Student: What is the target, and where is the site?

Tutor: It is the nucleoid-associated protein DME68_05375 from a Verrucomicrobiota bacterium, possibly just one domain of it. The site spans helical stretches near both ends of the chain, plus the loops at its tips.

Student: Here is the target sequence: MNLNKLMKQAQKMQEQMAKTQAELEKKTVEVSAAGGKVRVTANGAGDVIAIKIDKEVVDPNDVEFLEEIVLGGVKQAVEQGKALAQSEMTKITGRLQL

And here is the starting binder, an 80-residue minibinder: NALDGFTPQERKLIAVLLRLVVQIVQFLRRQGKEPTDELVDRIVRQLMKFFGVEDDPEAQRIFAQVRELAYKAADEMRRQ

This is the structural model for those sequences.
């Protein structure tokens, strides 16, 4: 076995993964709910970055509706961020059968 | 010391490989996969295949140590 060759291969993959993870933190997805009146932004690292709520959907007498829409938007944004991360990581690990 | 019997160069390789395995486990954890010993085993087997060293006894010895250390890392993640 050539230890130096294996070391270089492992370091290359490690560096590619680190670079991709750093890039994923900068890439975002936005989802919308309630006809565009609730928008949620997440990044490829799984962070929820922003939530924007139009005043029209805020009803003090029906907070449960707002909670439902926002929760749904967050779930969708996180799921789309995960899909982005998987797509980018497949470029590095596509031959690994994980 | 678990690293007794490894040269300094081998210890460096073990460290690099362990960091790589942990990176993959952490990525899969963020995708919703549990960081289990079985996941570590799969990652190690696939890395050895990818690097073309699955049948090399020297690599098998190095990756066995990486696997043991990665089990500990995965266990720590489950406790967080």
């Amino acid at each position: 076995m050539n230890l130096n060759k294996l070391m270089k291969q492992a370091q290359k993959m490690q560096e590619q993964m680190a670079k991709t993870q750093a890039e994923l933190e900068k890439k975002t997805v936005e989802v919308s709910a309630a006809g565009g009146k609730v928008r949620v932004t997440a990044n490829g690292a799984g962070d929820v970055i922003a939530i924007k709520i139009d005043k029209e959907v805020v009803d003090p007498n029906d907070v449960e509706f707002l909670e439902e829409i926002v929760l749904g938007g967050v779930k969708q944004a996180v799921e789309q961020g995960k899909a982005l991360a998987q797509s980018e990581m497949t470029k590095i690990t596509g031959r690994l059968q994980l | 010391n678990a690293l007794d019997g490894f040269t300094p160069q081998e210890r460096k390789l073990i460290a690099v490989l362990l960091r790589l395995v942990v990176q993959i486990v952490q990525f899969l954890r963020r995708q919703g996969k549990e960081p289990t010993d079985e996941l570590v085993d799969r990652i190690v087997r696939q890395l050895m295949k990818f690097f073309g060293v699955e049948d090399d006894p020297e690599a098998q010895r190095i990756f066995a140590q990486v696997r043991e250390l990665a089990y500990k890392a995965a266990d720590e993640m489950r406790r967080q």

How is each mutation judged?

Tutor: Every structure and outcome here is computed, not measured, by comparing predicted interfaces. Each variant is built on the running best and compared with it.

Student: What do I43V and Q46E do in binder helix 2?

Tutor: Computed binding goes up, and this becomes the running best. The smaller V43 only grazes target L98, while E46 keeps glutamine's contacts with target L96, Q97 and L98, including a hydrogen bond to the Q97 backbone. Binder Q31 gains a hydrogen bond to the backbone of target K82. Neither mutation can be credited alone.

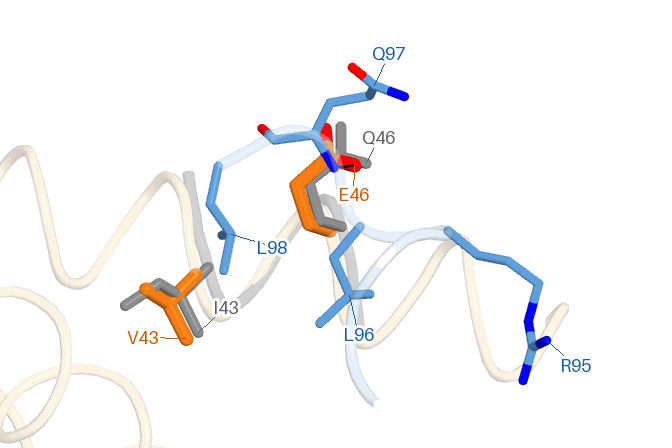
Q46E and I43V beside target R95 to L98, with old side chains gray, new ones orange and target residues blue. The close-ups each come from a single predicted structure, whose polar contacts are dashed; the text follows the consensus of the predictions, so the two can differ.

Student: What about E58Q and F63L in helix 3?

Tutor: The modelled interaction is about the same, so neither is kept. Q58 still lies against target M1 and adds L3, while L63 loses phenylalanine's faint touch on target L6. These edge contacts seem to matter little.

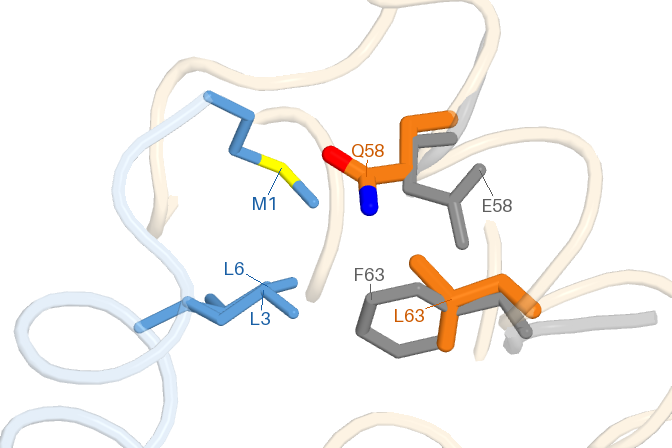
E58Q and F63L with target M1, L3 and L6.

Student: And L20T with F27Y, both in helix 1?

Tutor: Computed binding goes down. L20 rests on target M13 and Q14, but the shorter, more polar threonine reaches only M13. Y27 keeps target M89 and gives up A85 and Q86. Either loss could be responsible, and the running best stands.

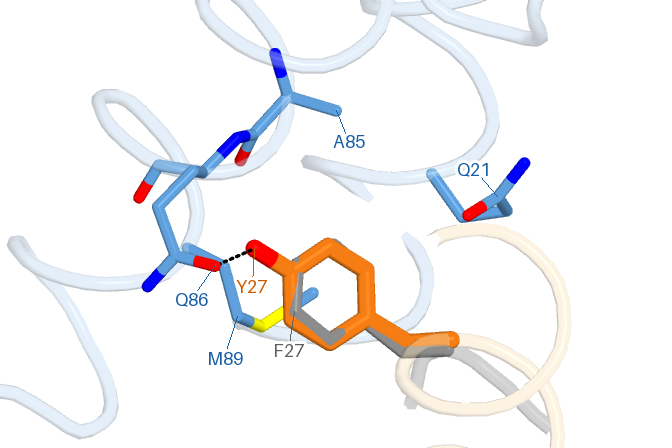
F27Y with target Q21, A85, Q86 and M89.

Student: How do K12F in helix 1 and A59K in helix 3 fare?

Tutor: They leave computed binding essentially level and are dropped. F12 covers target M7 as lysine did. K59 hydrogen-bonds to the backbone of target M1 and reaches L3 and L6, but binder D56 and E58 stop packing against M1, so the changes may cancel.

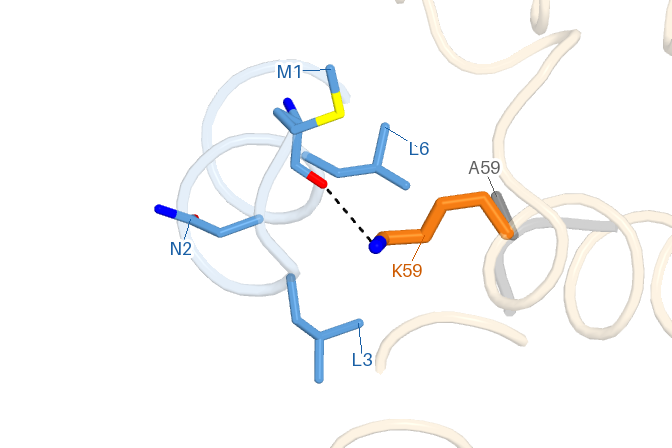
A59K with target M1, N2, L3 and L6.

Student: What happens with E46L and F51S in helix 2?

Tutor: The modelled interaction gets much weaker. L46 loses target Q97, and its side chain cannot hydrogen-bond. The F51 ring lies across target L6, Q9 and A10, whereas little serine just brushes L6 and Q9. Both a polar link and a nonpolar cover disappear, so the blame may be shared.

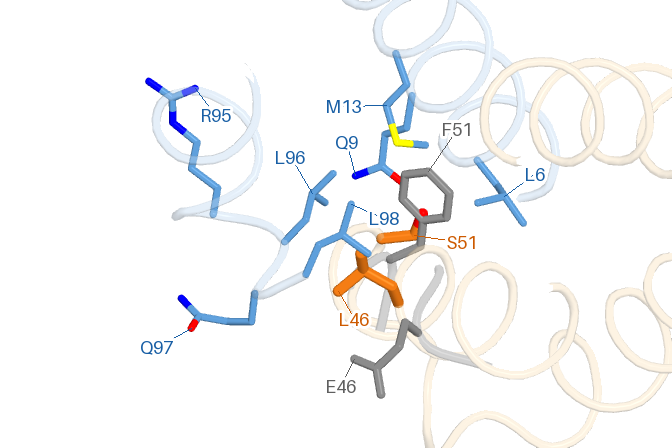
E46L and F51S with target L6, Q9, M13 and R95 to L98.

Student: And V16N with F27W in helix 1?

Tutor: Down goes computed binding. V16 fits against target M7, A10 and Q11; N16 keeps only M7, though its backbone hydrogen-bonds to target Q14. W27 holds target A85 and M89 but loses Q86, and binder Q31 loses its hydrogen bond. A polar amide may suit valine's greasy seat poorly, though tryptophan's bulk could also contribute.

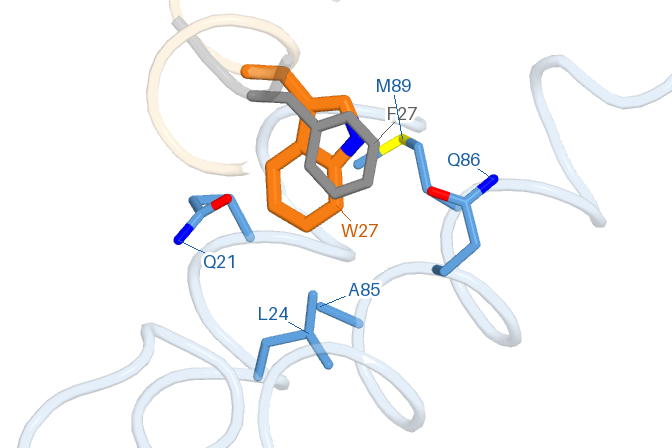
F27W with target Q21, L24, A85, Q86 and M89.

Student: What about K12R in helix 1 with F50W in helix 2?

Tutor: There is no real change in the modelled interaction, and the running best stays. R12 mostly lets go of target M7. W50 meets target M13, R95 and L96 just as phenylalanine does, which suggests room for a larger ring.

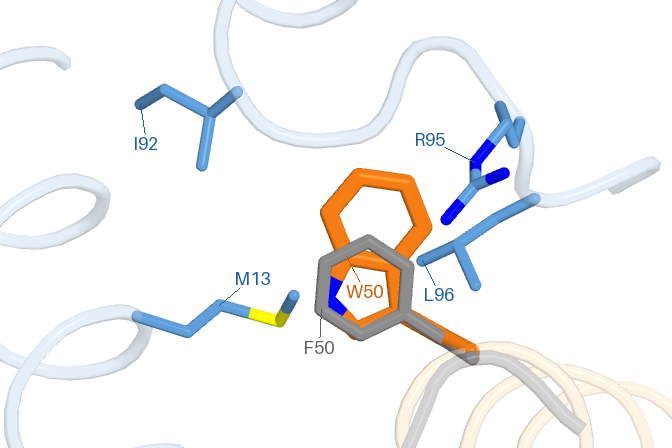
F50W with target M13, I92, R95 and L96.

Student: How about L17K in helix 1 and L47V in helix 2?

Tutor: Computed binding falls sharply. In the running best, L17 touches target A10 and L47 touches target L96. The variant cannot be placed reliably on the target, so its contacts are unknown. A charge in a nonpolar spot and a shortened side chain could each disturb the interface or the binder's fold.

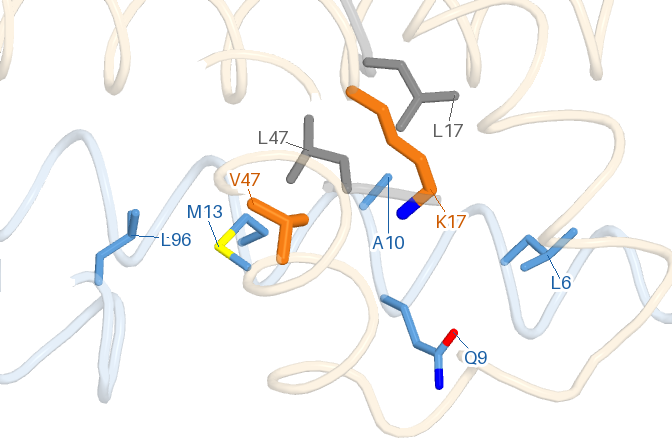
L17K and L47V with target L6, Q9, A10, M13 and L96.

Student: What does F27Y do alongside K33R, in the loop after helix 1?

Tutor: The modelled interaction gets stronger, and both mutations enter the running best. Y27 sits on target A85 and M89, without phenylalanine's contact to Q86. R33 hydrogen-bonds to the backbone of target L98, as lysine did, and binder L28 now packs against L98. These small shifts don't clearly explain the gain, but they make L20T the likelier culprit in the earlier F27Y pairing.

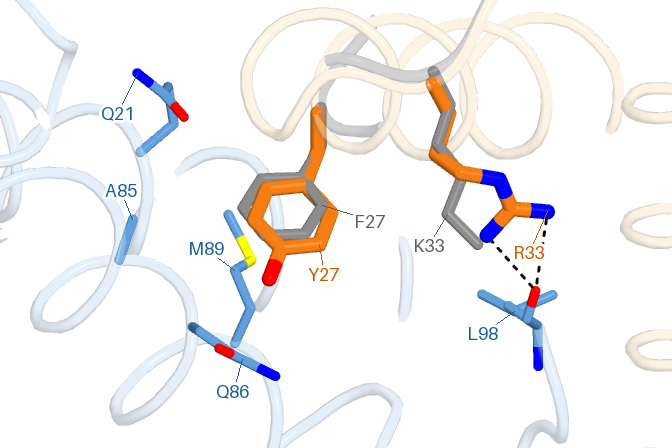
F27Y and K33R with target Q21, A85, Q86, M89 and L98.

Student: And L20Y in helix 1 with E58F in helix 3?

Tutor: Computed binding drops steeply. Y20 keeps target M13 but trades Q14 for M17, and F58 moves from target M1 to N2 and L3. Binder V16, Y27 and Q31 each lose a contact, although Y27 gains target Q86 and T90. The added bulk may push helix 1 out of its seat.

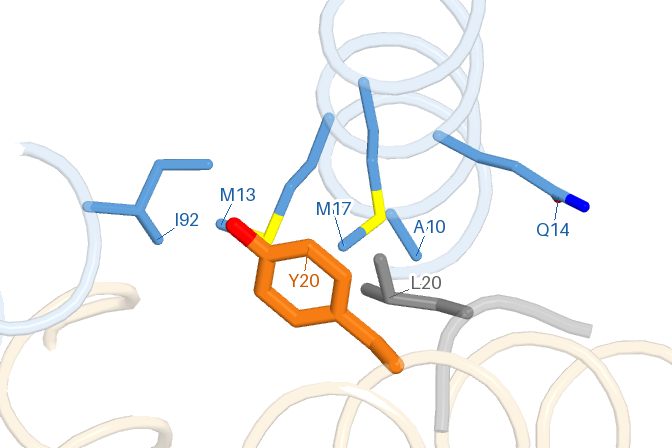
L20Y with target A10, M13, Q14, M17 and I92.

Student: What comes of E46Q and F50I in helix 2?

Tutor: A much weaker modelled interaction. Q46 keeps the hydrogen bond to target Q97 but slips off L98. I50 still touches target M13, R95 and L96, though a branched side chain may cover them less well than a flat ring. Some helix 1 contacts also fall away.

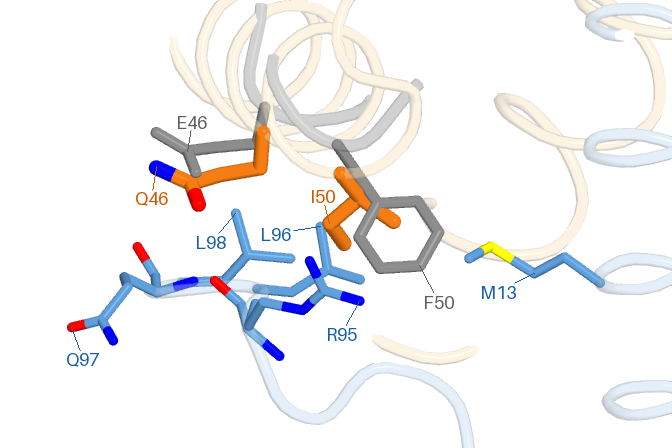
E46Q and F50I with target M13 and R95 to L98.

Student: How do K12E in helix 1 and L47Y in helix 2 compare?

Tutor: They take computed binding down. E12 still meets target M7, and Y47 keeps leucine's partners, target M13 and L96, so the contacts explain little. Tyrosine may crowd that nonpolar space, or the charge reversal may be costly.

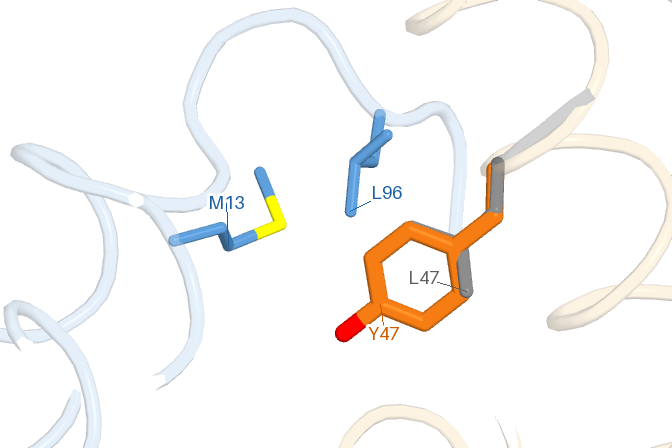
L47Y with target M13 and L96.

Student: What if F50I is paired with E58Q?

Tutor: The modelled interaction weakens greatly. I50 keeps target R95 and L96 but loses M13, and binder Q31 leaves target K82. Q58 spreads from target M1 to L3. Since E58Q was in a neutral variant and both F50I variants fall hard, the missing ring is the probable cause.

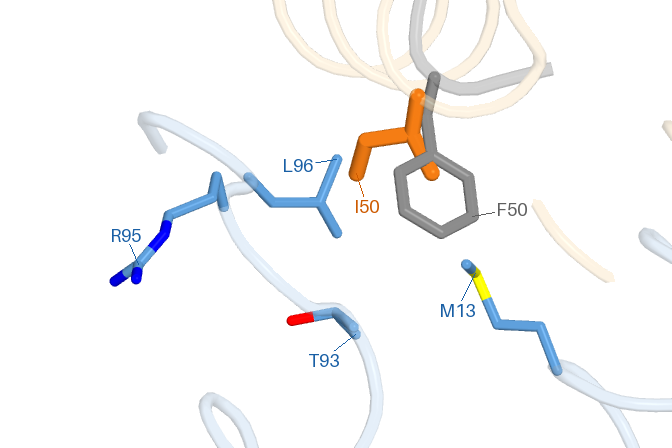
F50I with target M13, T93, R95 and L96.

Student: And V43I in helix 2 with E58S in helix 3?

Tutor: Computed binding holds steady, so the running best is unchanged. The longer I43 restores packing against target L98, and S58 still touches target M1. Reversing I43V at no apparent cost hints that Q46E drove the first gain.

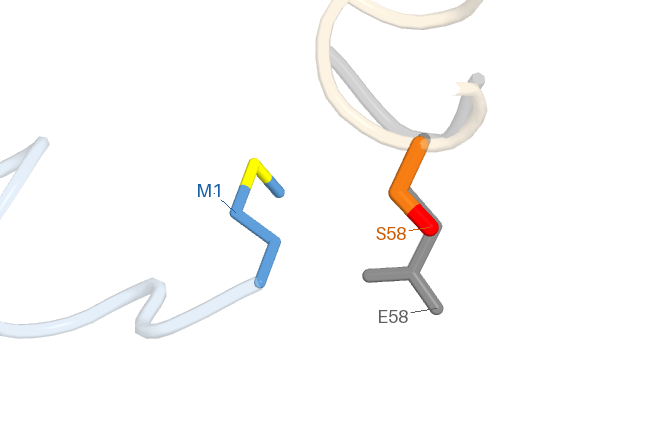
E58S with target M1.

Student: What about V16I and L28H in helix 1?

Tutor: The modelled interaction is much as before, and neither is carried forward. I16, branched and nonpolar like valine, keeps target M7, A10 and Q11. H28 takes leucine's place against target L98, so a polar ring appears able to do that job.

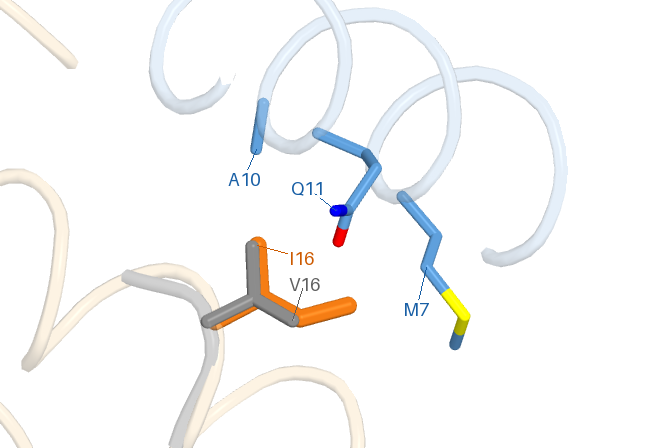
V16I with target M7, A10 and Q11.

Student: And L28A in helix 1 with I62V in helix 3?

Tutor: Computed binding goes down a long way. A28 no longer reaches target L98, and V62 loses isoleucine's marginal contact with target M1 and L3. Binder Y27 also leaves target A85, and Q31 leaves target K82. Position 28 probably needs some bulk, though trimming both residues might also loosen the binder's core.

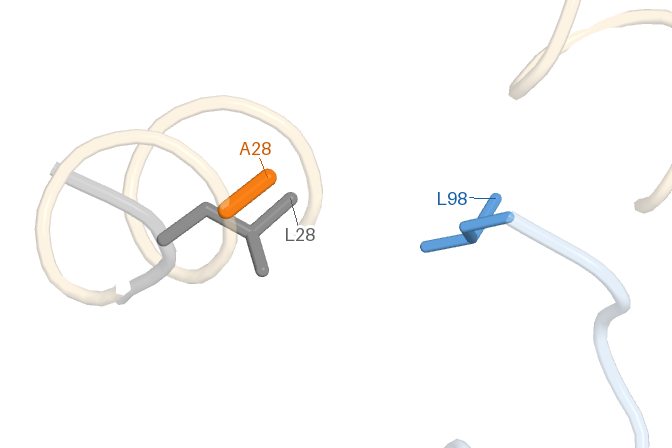
L28A with target L98.

Student: How do Q9I in helix 1 and F51Y in helix 2 turn out?

Tutor: Computed binding stays about level, so they are set aside. I9 keeps target L3 but loses glutamine's hydrogen bond to target N4. Y51 stays on target L6 and Q9, loses A10, and hydrogen-bonds to that Q9's backbone. Keeping a ring seems to preserve what serine could not.

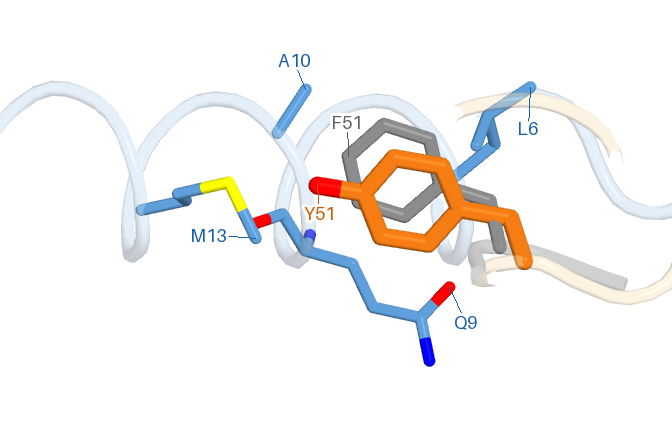
F51Y with target L6, Q9, A10 and M13.

Student: What do the loop mutation R33I and E46F in helix 2 do?

Tutor: They make the modelled interaction weaker. I33 has no lasting target contact, where arginine bonded to the backbone of target L98. F46 shifts onto target T93 and L96, giving up Q97 and L98. Binder R42 switches its hydrogen bond from target Q97 to L98, but that exposed backbone apparently needs more polar partners.

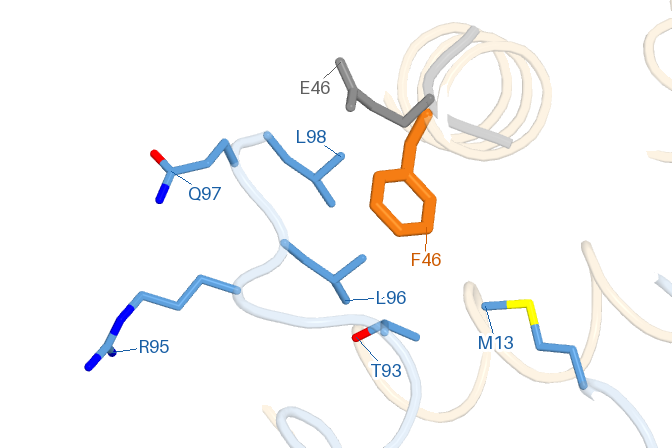
E46F with target M13, T93 and R95 to L98.

Student: And E10Y with Q31A in helix 1?

Tutor: Computed binding is far lower. Y10 settles against target L3, which glutamate only skimmed. A31 loses glutamine's packing and hydrogen bond with target K82 and merely grazes Q86, while binder Y27 comes off target A85. Losing the Q31 anchor is the more plausible cause, though it is not isolated.

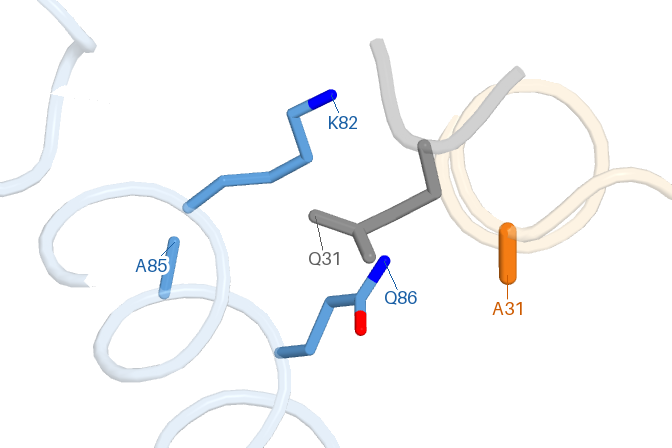
Q31A with target K82, A85 and Q86.

Student: Which design is best overall?

Tutor: The one carrying F27Y, K33R, I43V and Q46E. Its computed binding is far above the start's, and its interface is confidently predicted. Its sequence is: NALDGFTPQERKLIAVLLRLVVQIVQYLRRQGREPTDELVDRVVRELMKFFGVEDDPEAQRIFAQVRELAYKAADEMRRQ

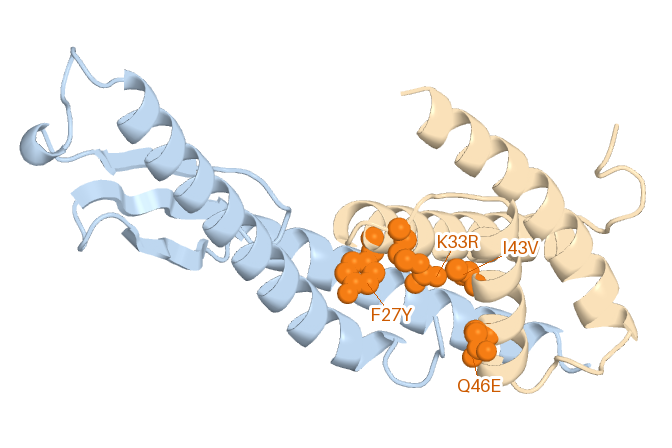
The whole final complex, with the target pale blue, the binder pale orange and side chains that differ from the start as orange spheres.

Student: So what does this target want from a binder?

Tutor: Mutations came in pairs, so each preference is an inference. The predictions favor a nonpolar face against target L6, M7, A10, M13 and L96: valine or isoleucine at binder position 16, leucines at 17, 20 and 47, and aromatic rings at 50 and 51. They also favor tyrosine at 27 against target A85 and M89, and enough bulk at 28 to reach target L98.

Around that face they favor hydrogen bonds to the target's backbone, from Q31 to K82, R33 to L98 and E46 to Q97. Binder positions 9, 12, 43 and 58 look more forgiving. The predictions argue against removing the rings at 50 and 51, resizing the leucines at 20 and 47, making 16 or 17 polar, and replacing the backbone-binding side chains with nonpolar ones.